Client: The binder covers a patch of strands and neighbouring loops on a YbjN domain-containing protein from Bacteroidales.

The target sequence is: MRQEEIVNEIIKKCGNAEIIPSMGWHFMYNGRNFFYITGKDDGMIRFCIPHLVKADGYDVTQLSEAINDTNRSVKFIKVVKLDCGSVSLNYDHKTSPDETAADIVSHIITALDFASAYLLNKLKRK

The starting minibinder, 63 residues long, is: MTKKELEKAIIEYAKEAKKKPTKSFIKEALKFGYKKLEEVSDRKLRILLIALLELLRFVAYHN

Consultant: The binder's third helix lies across those strands, meeting target F35, I37 and R46. Helix 1 reaches the loop around target S22, and helix 2 the loop around target C84. All structures and outcomes here are computed, not measured, and may be mistaken.

Client: What should I47S do to target engagement?

Consultant: Probably weaken it greatly. Binder I47, in helix 3, rests against target F35, and with serine the binder cannot be placed reliably. A small polar group presumably cannot replace that hydrophobic contact. The starting design remains our template, the best so far.

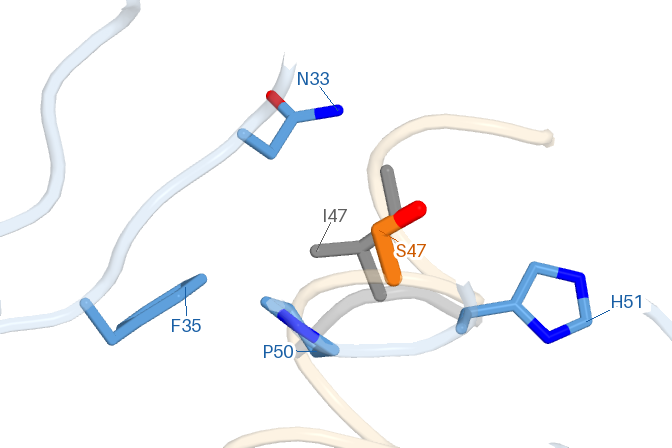
I47S laid onto the template's pose near target F35 and P50, with the old side chain gray, the new one orange and target residues blue. Each close-up shows one of several predicted models, with close polar atoms joined by dashes; the text follows the consensus of the predictions, so the two can differ.

Client: How does A51G rank against the template?

Consultant: They look equivalent in the predictions, so alanine stays. Binder A51, in helix 3, sits against target F35, which glycine only grazes. Contacts elsewhere come and go, perhaps cancelling out.

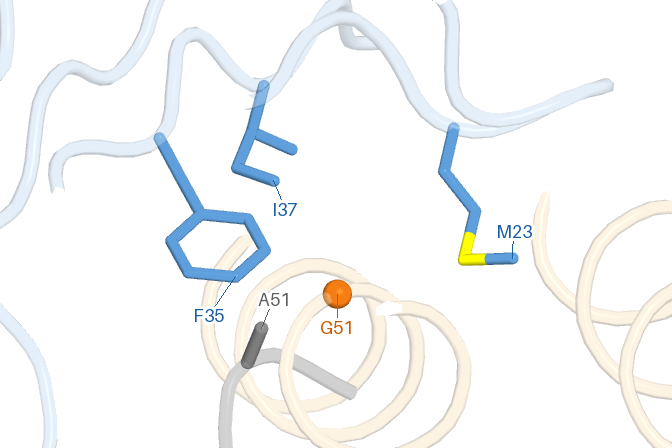
A51G beside target M23, F35 and I37.

Client: Does Y61D do anything to binding?

Consultant: Yes, it is predicted to strengthen it. Binder Y61, in the loop after helix 3, has no lasting partner, whereas aspartate forms a salt bridge with target R46. That apparently outweighs the nearby negative charge of target D92. This mutant becomes the template.

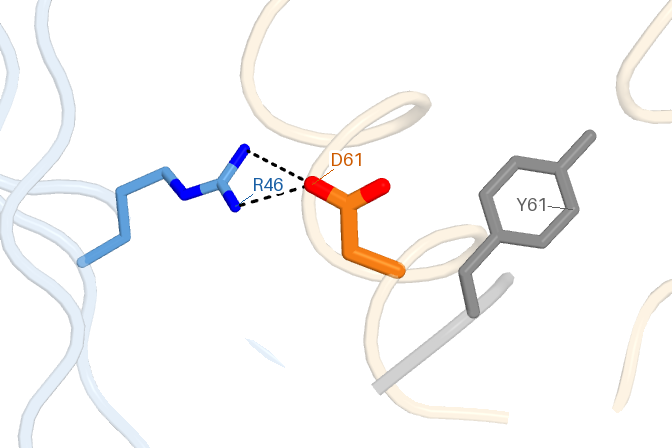
Y61D beside target R46.

Client: What do you expect from E54M, R57M and F58Q together?

Consultant: Probably much weaker engagement, so none is kept. In helix 3, both methionines find hydrophobic contacts. However, binder F58 touches target I37, G39, M44, I45, R46 and D92, and glutamine retains only R46. Losing the ring is a plausible cause, though the edits are not separated.

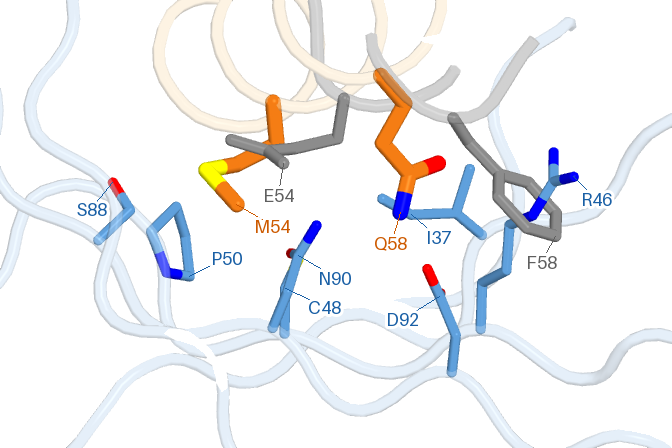
E54M and F58Q among target I37, R46, C48 and P50.

Client: Which binds more strongly, E54N or the template?

Consultant: The template, by prediction, and it stays. Glutamate and asparagine both lie against target I37 and C48, so the contacts leave the drop unexplained.

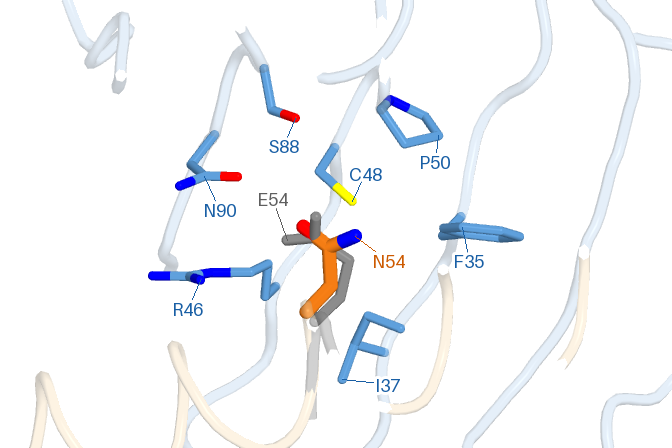
E54N near target I37, R46 and C48.

Client: Does A51L affect binding?

Consultant: Yes, modelled binding falls sharply, and alanine stays. In this template, binder A51 nestles among target I20, M23 and F35. Leucine keeps only F35, while binder I47 loses target F35 and binder I50 loses target P50. The extra bulk may displace the helix.

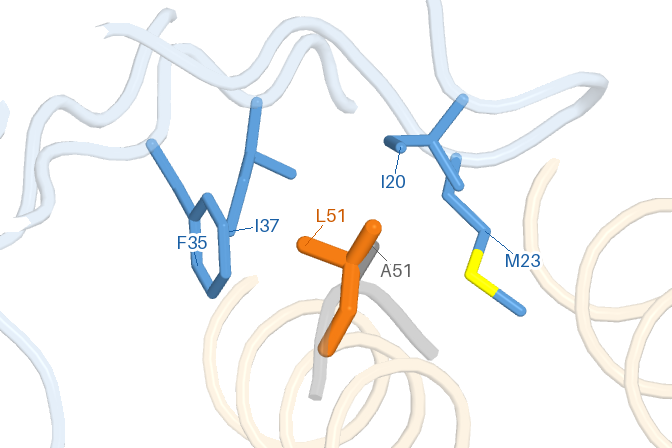
A51L among target I20, M23 and F35.

Client: Predict the consequence of A14Y, I50W and V59D.

Consultant: Probably far weaker engagement, leaving the template unchanged. Binder position 14, in helix 1, still meets target M23. In helix 3, tryptophan adds target N33 to its neighbours, and position 59 still only brushes target K40. Yet binder K18 loses hydrogen bonds to target S22 and T38. The larger rings may shift the binder, but no single edit can be blamed.

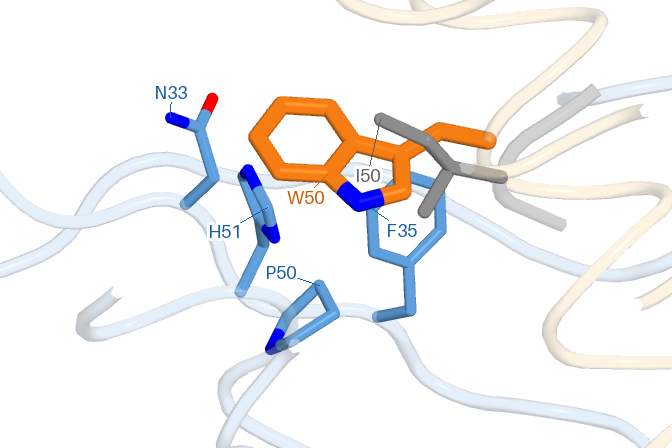
I50W beside target N33, F35, P50 and H51.

Client: Rank K20N against the template.

Consultant: The mutant is predicted to bind more strongly and becomes the template. Binder K20, in the loop after helix 1, has no stable contact, while asparagine hydrogen-bonds to target K40. Removing a positive charge near that lysine may also help, and binder I10 now reaches target M23.

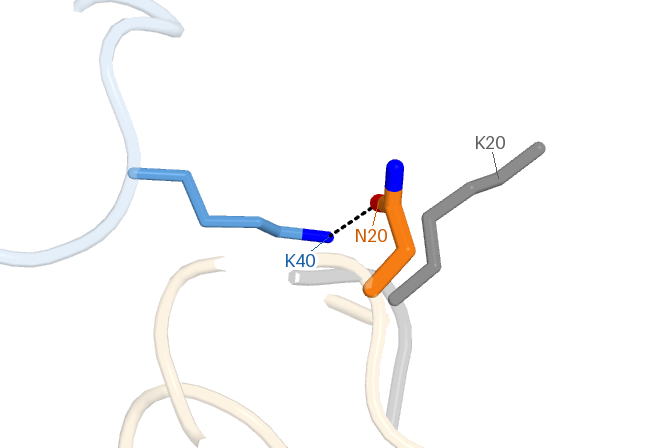
K20N beside target K40.

Client: Does F58M make any difference?

Consultant: Yes, it weakens predicted binding, so phenylalanine stays. Methionine keeps most of the ring's neighbours but loses target D92, and a salt bridge gained between binder E54 and target R46 does not compensate. A flat, rigid ring seems to fill this site better than a flexible chain.

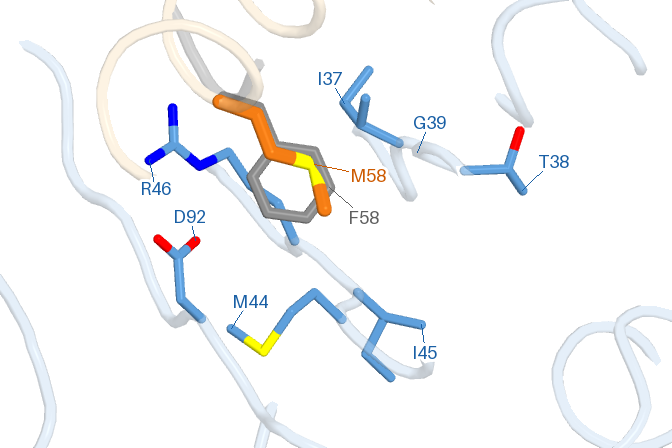
F58M among target I37, M44, R46 and D92.

Client: What is the forecast for K15E?

Consultant: Probably no change in engagement, and the edit is not kept. Binder K15, in helix 1, skims target S22, and glutamate hydrogen-bonds to it. Binder K18 meanwhile loses its bonds to target T38, which may offset the gain.

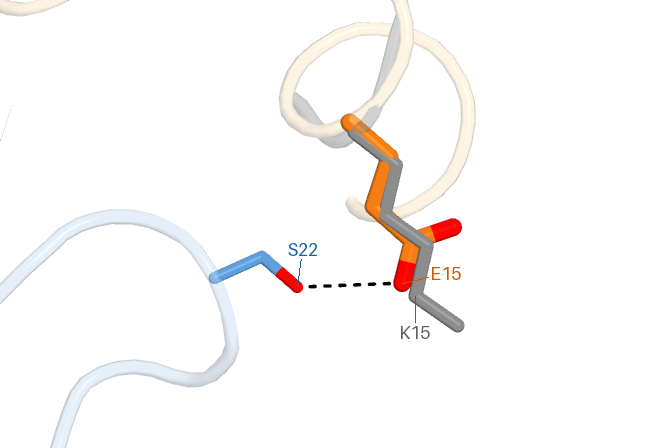
K15E beside target S22.

Client: Which is stronger, Y34H or the template?

Consultant: Neither, as modelled, so tyrosine stays. Either ring on helix 2 leans against target C84, suggesting that this contact does not specifically need tyrosine.

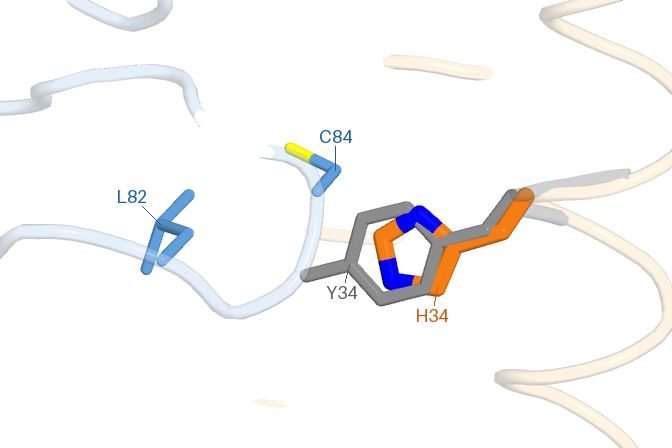
Y34H near target L82 and C84.

Client: Does A51L do anything on the template that carries K20N?

Consultant: Yes, it again greatly weakens predicted binding and is dropped. Leucine trades target I20 and M23 for P50, and binder I47 again loses target F35. Crowding remains the likely reason.

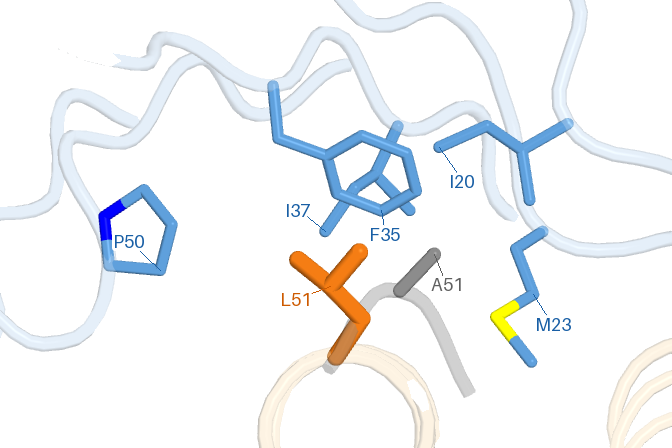
A51L among target I20, M23, F35 and P50.

Client: What would L37K, E54R and N63I do together?

Consultant: Probably weaken engagement severely, so the template stands. No dependable bound arrangement emerges. Binder L37 in helix 2 and N63 at the tail hardly touch the target, while binder E54 lies against target I37, C48 and P50. Arginine there might repel target R46, but its effect is not isolated.

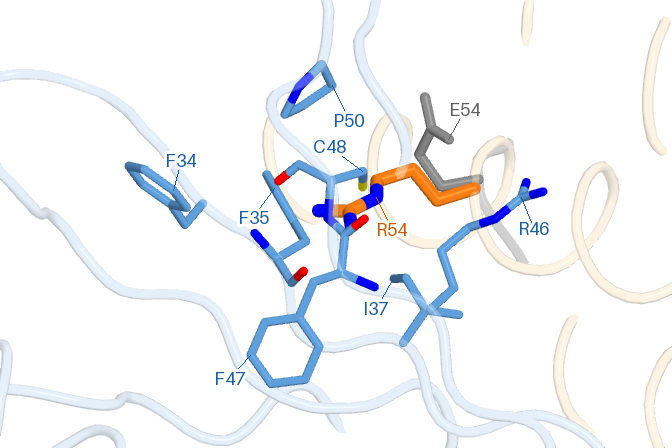
E54R laid onto the template's pose near target I37, R46 and C48.

Client: How does a mutant with L52F, E54N and D61S compare?

Consultant: It appears stronger in the predictions and becomes the template. In helix 3, phenylalanine settles against target M23, which leucine only brushed. Binder N54 keeps target C48 and hydrogen-bonds to target R46 and N90, while serine gives up the salt bridge to R46 and the repulsion from target D92. Helix 1 gains backbone hydrogen bonds, though binder N20 loses its bond to target K40. E54N alone fares worse on an earlier template, so its effect may depend on its companions. The credit belongs to the combination.

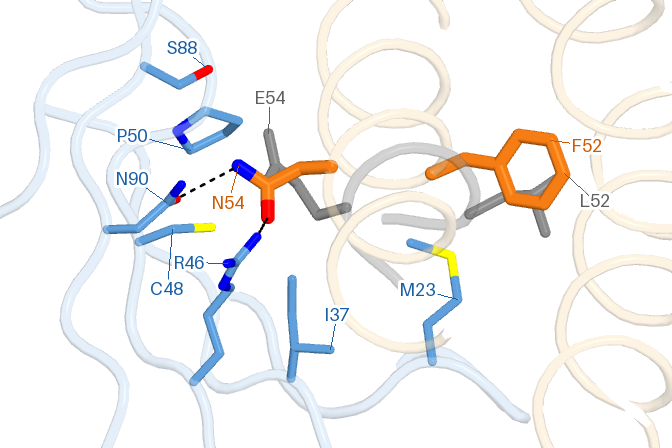
E54N and L52F with target M23, R46, C48 and N90.

Client: Does A51F change binding?

Consultant: Yes, computed binding is far weaker, so alanine stays. Binder A51 now touches target F35 and P50. The ring reaches target I20, M23, G24, F35 and I37, but binder I11, I47 and L53 each lose a contact. As with leucine, bulk seems to unseat the surrounding interface.

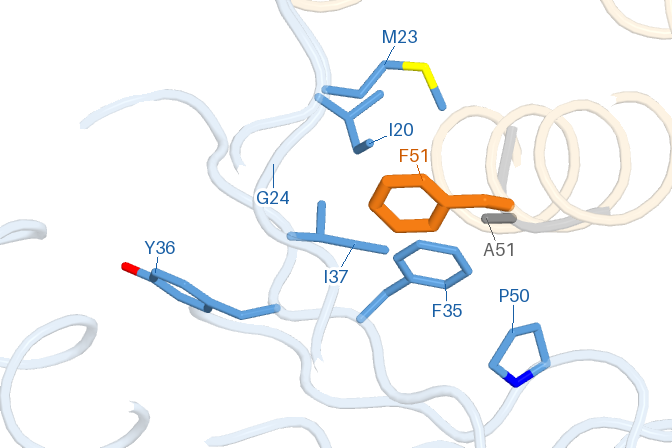
A51F among target I20, M23, F35 and I37.

Client: What follows from K15R?

Consultant: Probably no change in engagement, and lysine stays. Both side chains are positive, and both only graze target S22.

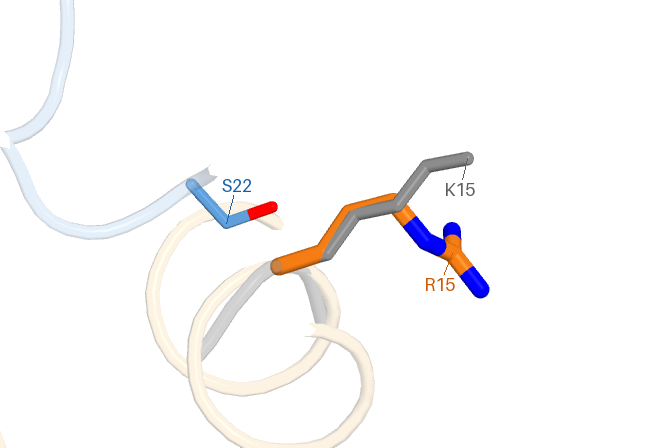
K15R beside target S22.

Client: Rank the mutant with K15A, P21N and A51E against the template.

Consultant: The template is predicted to bind far more strongly, and the mutant has no trustworthy placement. Binder K15 and the loop residue P21 make only glancing contacts, while A51 sits against target F35 and P50. Burying a larger, charged group there is a likely problem, though the other edits may contribute.

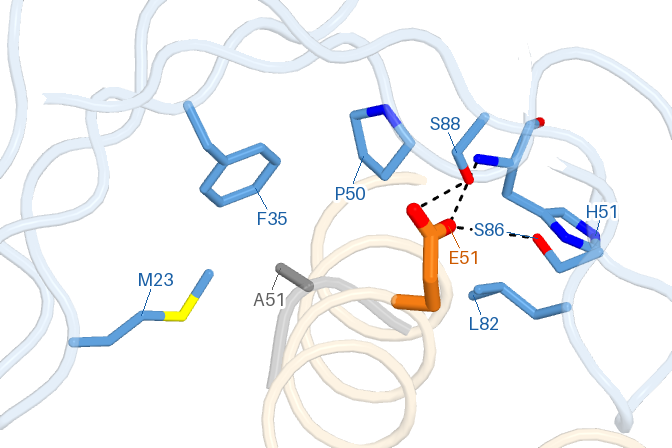
A51E laid onto the template's pose near target M23, F35 and P50.

Client: Which design ranks highest overall?

Consultant: The one differing from the start by K20N, L52F, E54N and Y61S. It ranks far above the start, with a confidently predicted interface.

Its sequence is: MTKKELEKAIIEYAKEAKKNPTKSFIKEALKFGYKKLEEVSDRKLRILLIAFLNLLRFVASHN

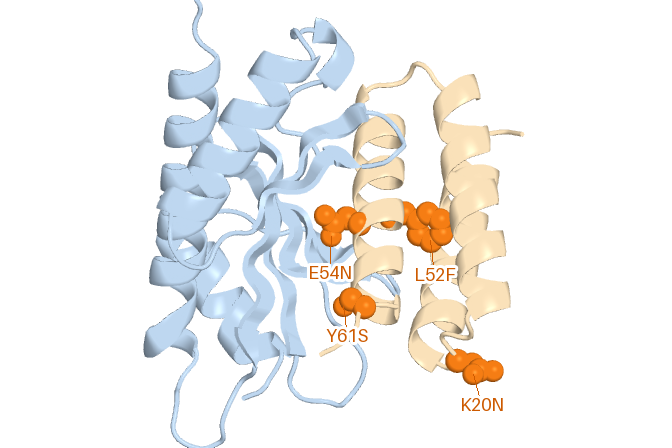
The final complex, with the target pale blue, the binder pale orange and side chains that differ from the start as orange spheres.

Client: What does this target want from a binder?

Consultant: The predictions favor a largely hydrophobic helix lying close against the strands. On the binder, that means a hydrophobic side chain at 47 against target F35, alanine or glycine at 51, and phenylalanine at 58 beside target I37, M44 and R46.

They also favor binder F52, N54 and S61 as a set, with the ring on target M23 and the amide bonding to target R46 and N90. At the edge, asparagine is preferred to lysine at binder position 20, and binder K18 supplies hydrogen bonds to target S22 and T38. Binder positions 15 and 34 tolerate the single edits tried.

On the binder, the predictions argue against serine at 47, bulk at 51 and losing the ring at 58. Less certainly, they also disfavor a charge at 51 and arginine at 54.